# Substitutions in a nanobody against a ComFB family protein

The target is a late competence development ComFB family protein from Thermithiobacillus: MEFENVHNYFEHLVFNQVRKQLQDVSQDFCEDVACVALNSLPPRYVRQSVDLLFYMSIEESKEMEGRVEAAVTQAIEYVSTRMRDREGI

The starting binder is a nanobody (VHH): EVQLLESGGGLVQPGGSLRLSCAASGRISGIIIMAWFRQAPGKERELVSEIIVGRIKYYADSVKGRFTISRDNSKNTLYLQMNSLKPEDTAVYYCNAISYLNNEISNYWGQGTLVTVSS

The predicted pose of the binder on its target:
């Protein structure tokens, strides 16, 4: 039994934002940022993304994209601050 | 071992300007933060400004609007443009870089460059 069609709605949105906001950084950093961003967003699991597209207005979609953009930016700052704290500076 | 080297410090009158530079002796991979710290006599070292992932810039309140952090396209050189300098900006300024690669954090410090703001 495989669950290939069940996934978090925000995954692709977060991954795209990470690619947009981060260039020339390690894969490890990008993955840490993506995890923090996803964990800061409300859980939203879908069977294929089509269901959400049918039920979301254009304005709701733009608001959601803005929330994801902000979540990724905040995740970058969070992960970076944690690294500085671990180094004791 | 890669080392950071600061330059551009010196003696300047209040209201003057200085530009600090920081260069690495070799390549540092996976840099996520570059920063300037300073330590005045008898005080703890403090963060002056940092640039995260080459884009997100932060400034201490005491220098905001007067100092500008920048990094060149090579990611190996960090700058601090310091304008409208005040006597309280007198300190040794340190360059710092943090890299994150292969689940390891590496922290690099320079030796410091002295900035003196005095009449």

The site is mostly helical. On one side, target F29 and M83 offer hydrophobic surface beside a loop carrying V25 and S26 and the acidic D28 and D32. Elsewhere, the target presents I76, E77, S80 and R84, followed by E87 and I89. Numbering is sequential along each chain, with no antibody scheme.

All structures and outcomes here are model predictions, untested by experiment. Each mutant is built on the incumbent, the best design so far, and compared with it. Substitutions are always in the binder.

## I31D/I33L/R55N/I105F

Against the target, this mutant is predicted to perform far worse than the incumbent. Originally, I31 grazes target V25, I33 rests on S80, R55 hydrogen-bonds to the Q21 backbone, and I105 lies against M83, R86 and E87. The mutant has no reliable pose, so the cause is unresolved.

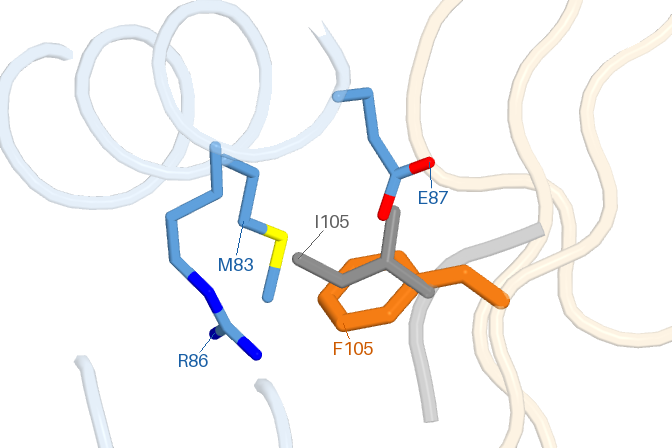
I105F is shown beside target M83, R86 and E87, with the old side chain gray, the new one orange and target residues blue. Only one of the repeated predictions is pictured each time, with dashes for its possible hydrogen bonds; some don't hold up in repeat predictions, and the text doesn't count them.

## I32P/N96Y/Y100I/I105V

These substitutions greatly weaken predicted binding, and no dependable pose emerges. Binder I32 in CDR1 and Y100 in CDR3 both cover target F29 and M83, so altering them together may uncover this hydrophobic patch. The N96 hydrogen bond to target R84 and the I105 packing are also at stake.

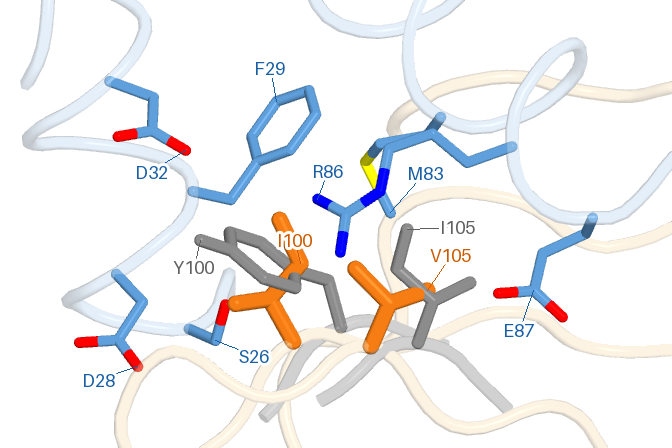
Y100I and I105V are shown with target residues including F29, M83 and E87.

## Y100I/L101N

Y100I/L101N is expected to weaken binding, again without a clear pose. Binder L101 only brushes target S26 and D28, whereas Y100 packs against D28, F29 and M83 and hydrogen-bonds to D32. Losing the flat aromatic ring is the likelier cause.

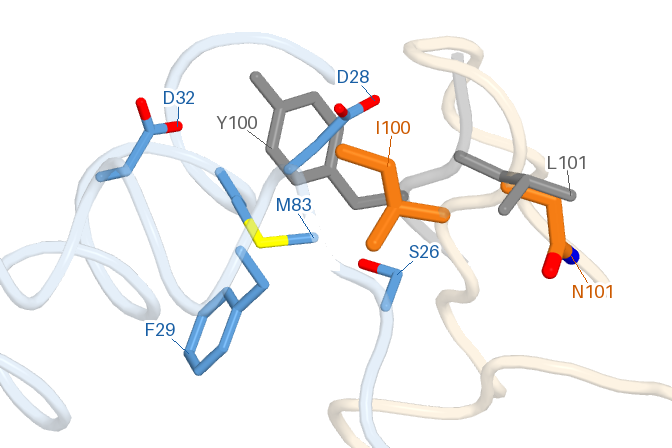
Y100I and L101N are shown near target S26, D28, F29, D32 and M83.

## I98V/Y100F

Introducing I98V/Y100F leaves predicted binding about intact, and the incumbent stays. F100 gives up the hydrogen bond to target D32 but keeps the packing and the backbone bond to S26, suggesting that the ring matters more than its hydroxyl. The shorter V98 in CDR3 only skims target R84 and I89.

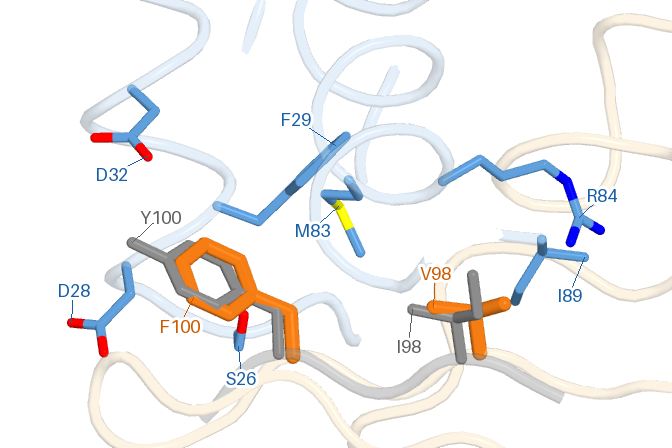
Y100F and I98V are shown with target residues including F29, D32, R84 and I89.

## R55H/I105V

The R55H/I105V mutant is predicted to outperform the incumbent and replaces it. H55 in CDR2 loses the contact with target Q21, while V105 in CDR3 keeps M83 and E87 but releases R86. Binder I32 gains target S80, I52 shifts from S80 to E77, I56 gains T73, and N96 loses its bond to R84. This repacking may supply the benefit, but neither substitution can be credited alone.

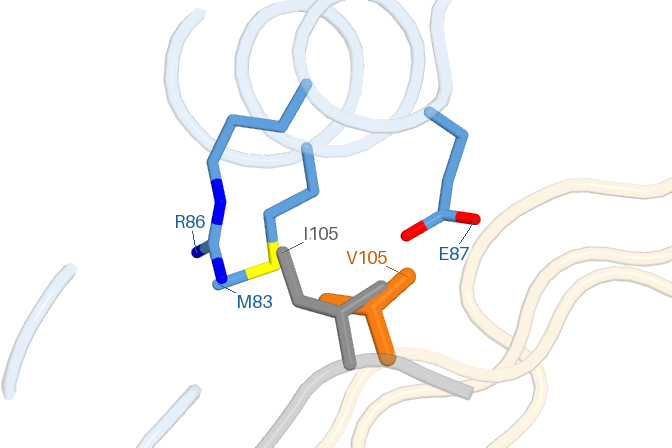
I105V is shown beside target M83, R86 and E87.

## I52P/I98V

This pair sharply weakens computed binding and yields no trustworthy pose. In the incumbent, I52 packs against target E77, and I98 against R84 and I89. Since I98V was tolerated alongside Y100F, suspicion falls on proline, which may distort the CDR2 backbone.

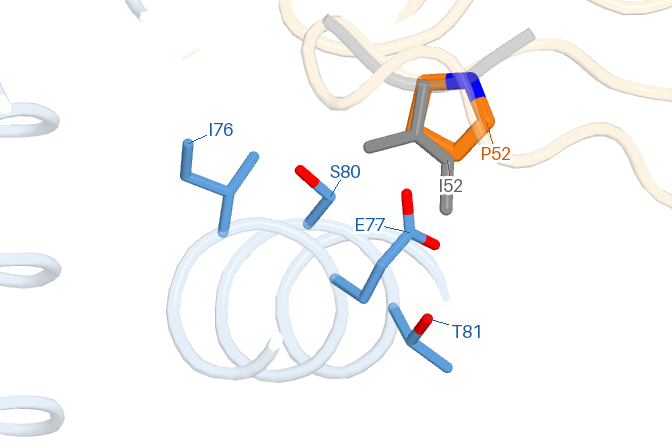
I52P is shown near target I76, E77, S80 and T81.

## N103R/V105P

N103R/V105P is expected to leave binding roughly unchanged and is not kept. R103 in CDR3 bonds to target D28 through its backbone, with no salt bridge despite the opposite charges. P105 retains M83 and E87 and regains R86, but the packing gained by binder I32, I52 and I56 reverts. Gains and losses may cancel.

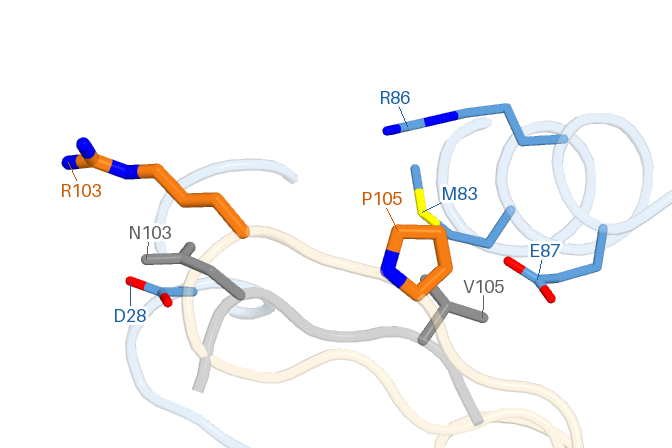
V105P and N103R are shown with target D28, M83, R86 and E87.

## I33F/I56V/I98D/Y100K

Introducing these substitutions lowers predicted binding steeply, with no credible pose. Charges replace both the Y100 ring and I98, which packs against target R84 and I89; burying them could be costly. The bulkier F33 and smaller V56 may also disturb packing along the target helix from T73 to R84.

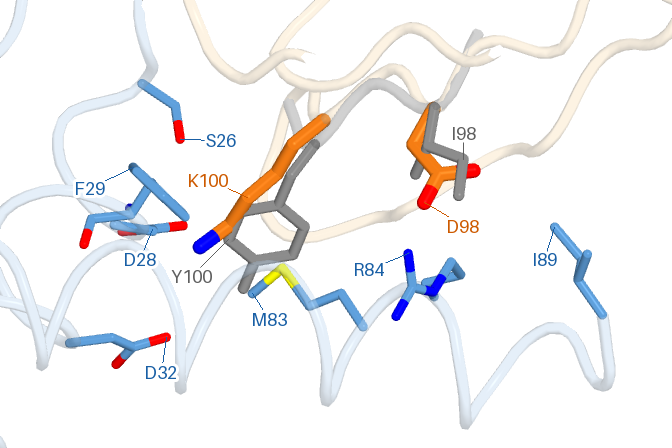
Y100K and I98D, laid onto the earlier design's pose, are shown with target residues including F29, M83 and R84.

## V53R/I56L/Y58S/Y100R

This mutant is modelled to perform far worse than the incumbent and finds no settled pose. Binder V53 in CDR2 sits against target L22, V25 and F29, so arginines at 53 and 100 plausibly bring charge to both sides of F29. I56L also reshapes a helix contact, while Y58 has no lasting contact left to lose.

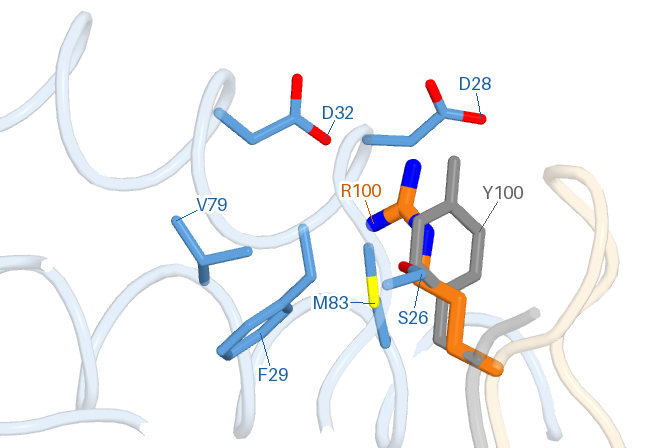
Y100R, laid onto the earlier design's pose, is shown with target residues including D28, F29 and M83.

## I31V/I33P/I52Y/Y100P

This combination severely weakens predicted binding, leaving the pose uncertain. Prolines replace I33, which packs against target S80 and R84, and Y100, whose backbone bonds to S26. Either could distort its loop, although added bulk at 52 may contribute. I31 has only a glancing contact to lose.

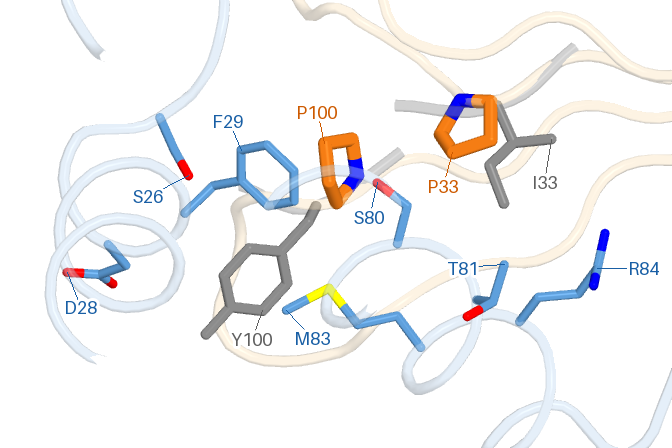
Y100P and I33P, laid onto the earlier design's pose, are shown with target residues including S26, F29, S80 and R84.

## I56Y/Y58K/Y100N/L101H

These substitutions are expected to weaken binding. Y56 hydrogen-bonds to target E77 and K58 forms a salt bridge with it. However, Y56 abandons T73 and I76, N100 only grazes F29 and M83, and H101 makes no lasting contact. The new polar bonds apparently cannot repay the lost packing.

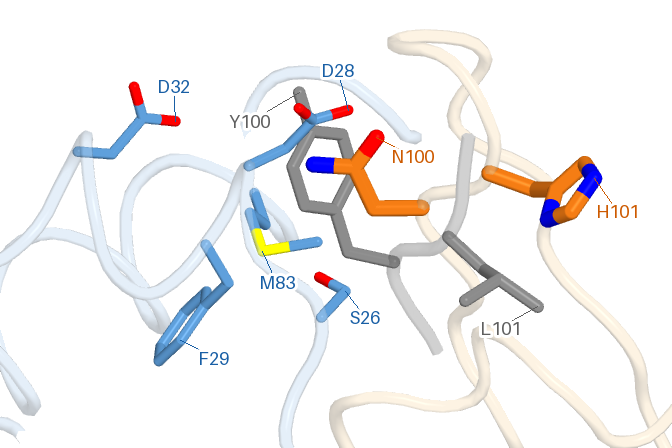
Y100N and L101H are shown near target S26, D28, F29, D32 and M83.

## I32N/I52Y

Introducing I32N/I52Y lowers predicted binding greatly and gives no reliable pose. Asparagine puts a polar amide where I32 covers target F29, S80 and M83, while tyrosine enlarges the side chain facing E77. Either could be responsible.

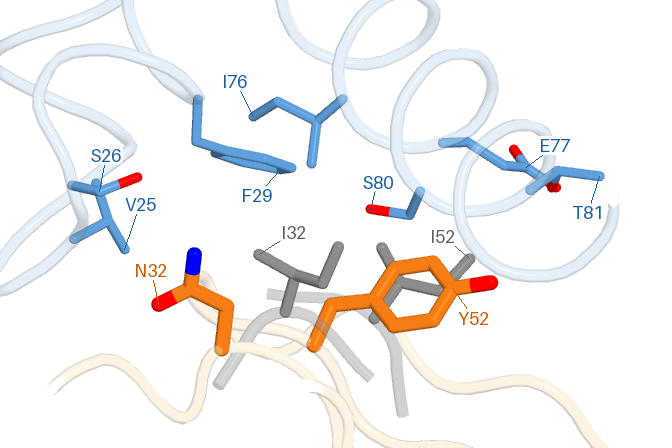
I32N and I52Y are shown with target residues including F29, E77 and S80.

## I98L/L101S

The I98L/L101S mutant is predicted to perform better and becomes the incumbent. In CDR3, L98 preserves the packing against target R84 and I89, and S101 lightly touches S26 and D28. Leucine may fit better, or serine may suit the polar rim, but the contacts change too little to explain the gain.

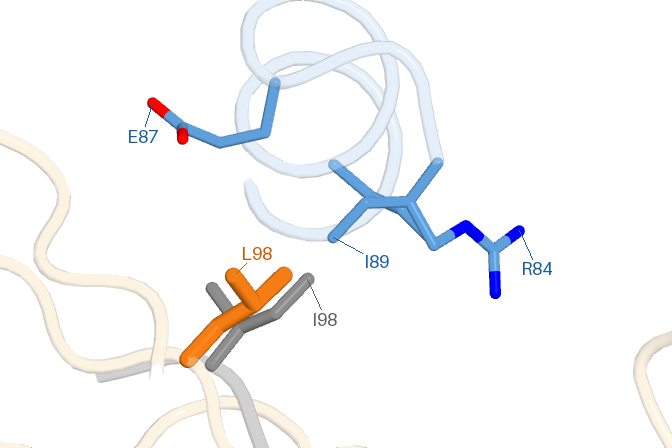
I98L is shown beside target R84, E87 and I89.

## G30D/K57I/Y58N/S99Q

This set strengthens computed binding and is carried forward. Where G30 in CDR1 only skirted the target loop, D30 makes a backbone-to-backbone hydrogen bond with D24, bonds to the S26 backbone and packs against S26. N58 in CDR2 adds a hydrogen bond to target E77. Positions 57 and 99 make no persistent contact before or after, so the new bonds are a plausible, though not isolated, cause.

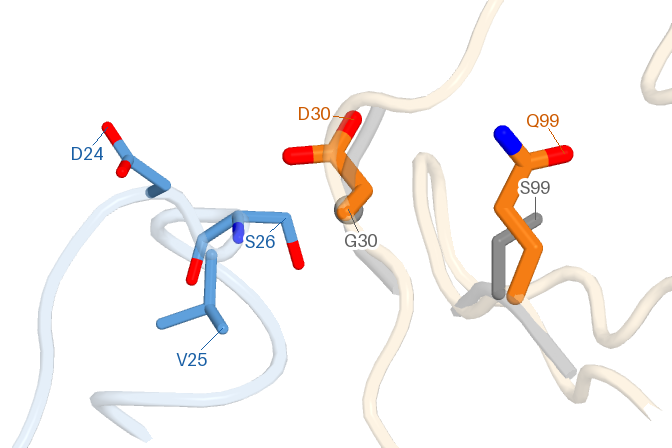
G30D and S99Q are shown near target D24, V25 and S26.

## I52Y/V53E

I52Y/V53E is expected to weaken binding greatly. Y52 gains target S80 and a hydrogen bond to T81, but binder I32 loses S80 and N58 loses E77. E53 withdraws from target F29 and leaves a carboxylate against L22 and V25. Crowding and a poorly placed charge may both contribute.

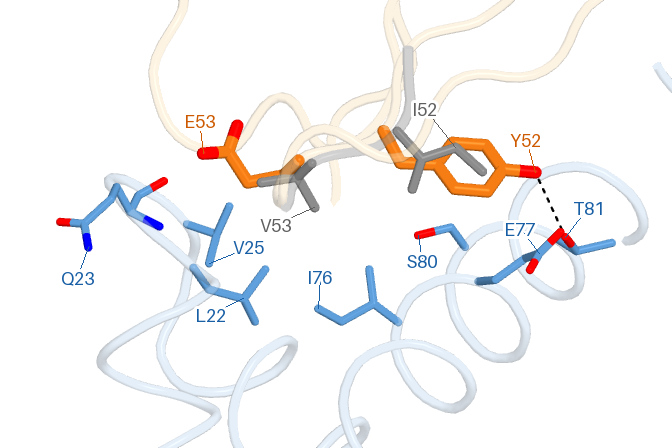
V53E and I52Y are shown with target residues including L22, V25, E77 and T81.

## I32M/S101V

Introducing I32M/S101V lowers predicted binding markedly. M32 keeps target F29 and M83 but trades S80 for V25, while V101 only brushes D28. Binder D30 and N58 lose their hydrogen bonds, suggesting that the longer methionine displaces the binder, although valine's part is unresolved.

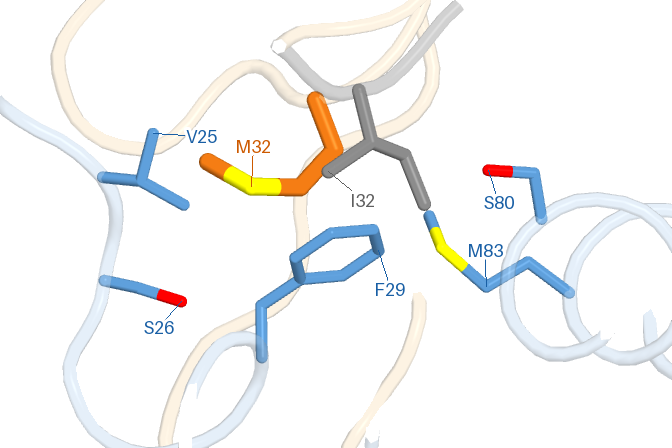
I32M is shown near target V25, S26, F29, S80 and M83.

## What this target wants

The best design carries G30D/R55H/K57I/Y58N/I98L/S99Q/L101S/I105V. It is predicted to bind far better than the start, with moderate confidence in its interface.

Its sequence is: EVQLLESGGGLVQPGGSLRLSCAASGRISDIIIMAWFRQAPGKERELVSEIIVGHIINYADSVKGRFTISRDNSKNTLYLQMNSLKPEDTAVYYCNALQYSNNEVSNYWGQGTLVTVSS

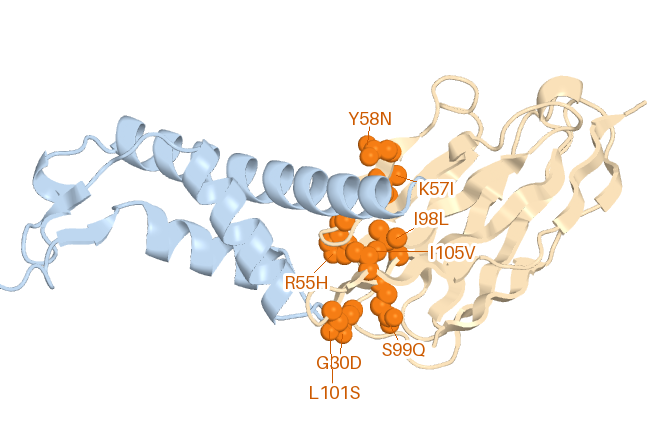
The final complex is shown with the target pale blue, the binder pale orange and side chains that differ from the start as orange spheres.

The predictions favor hydrophobic cover over target F29 and M83, with an aromatic ring at binder position 100, isoleucine at 32 and valine at 53. Along the target helix, they favor isoleucines at 33, 52 and 56, leucine at 98 and a compact residue at 105. Polar contacts belong around this core: binder D30 with the target loop, N58 with E77, E50 with R84, and the backbone of N102 and N103 with D28.

They disfavor non-aromatic residues at 100, charge at 53 or 98, proline at 32, 33 or 52, and tyrosine at 52, although each was tried only alongside other substitutions. Added hydrogen bonds appear to help when the hydrophobic packing survives.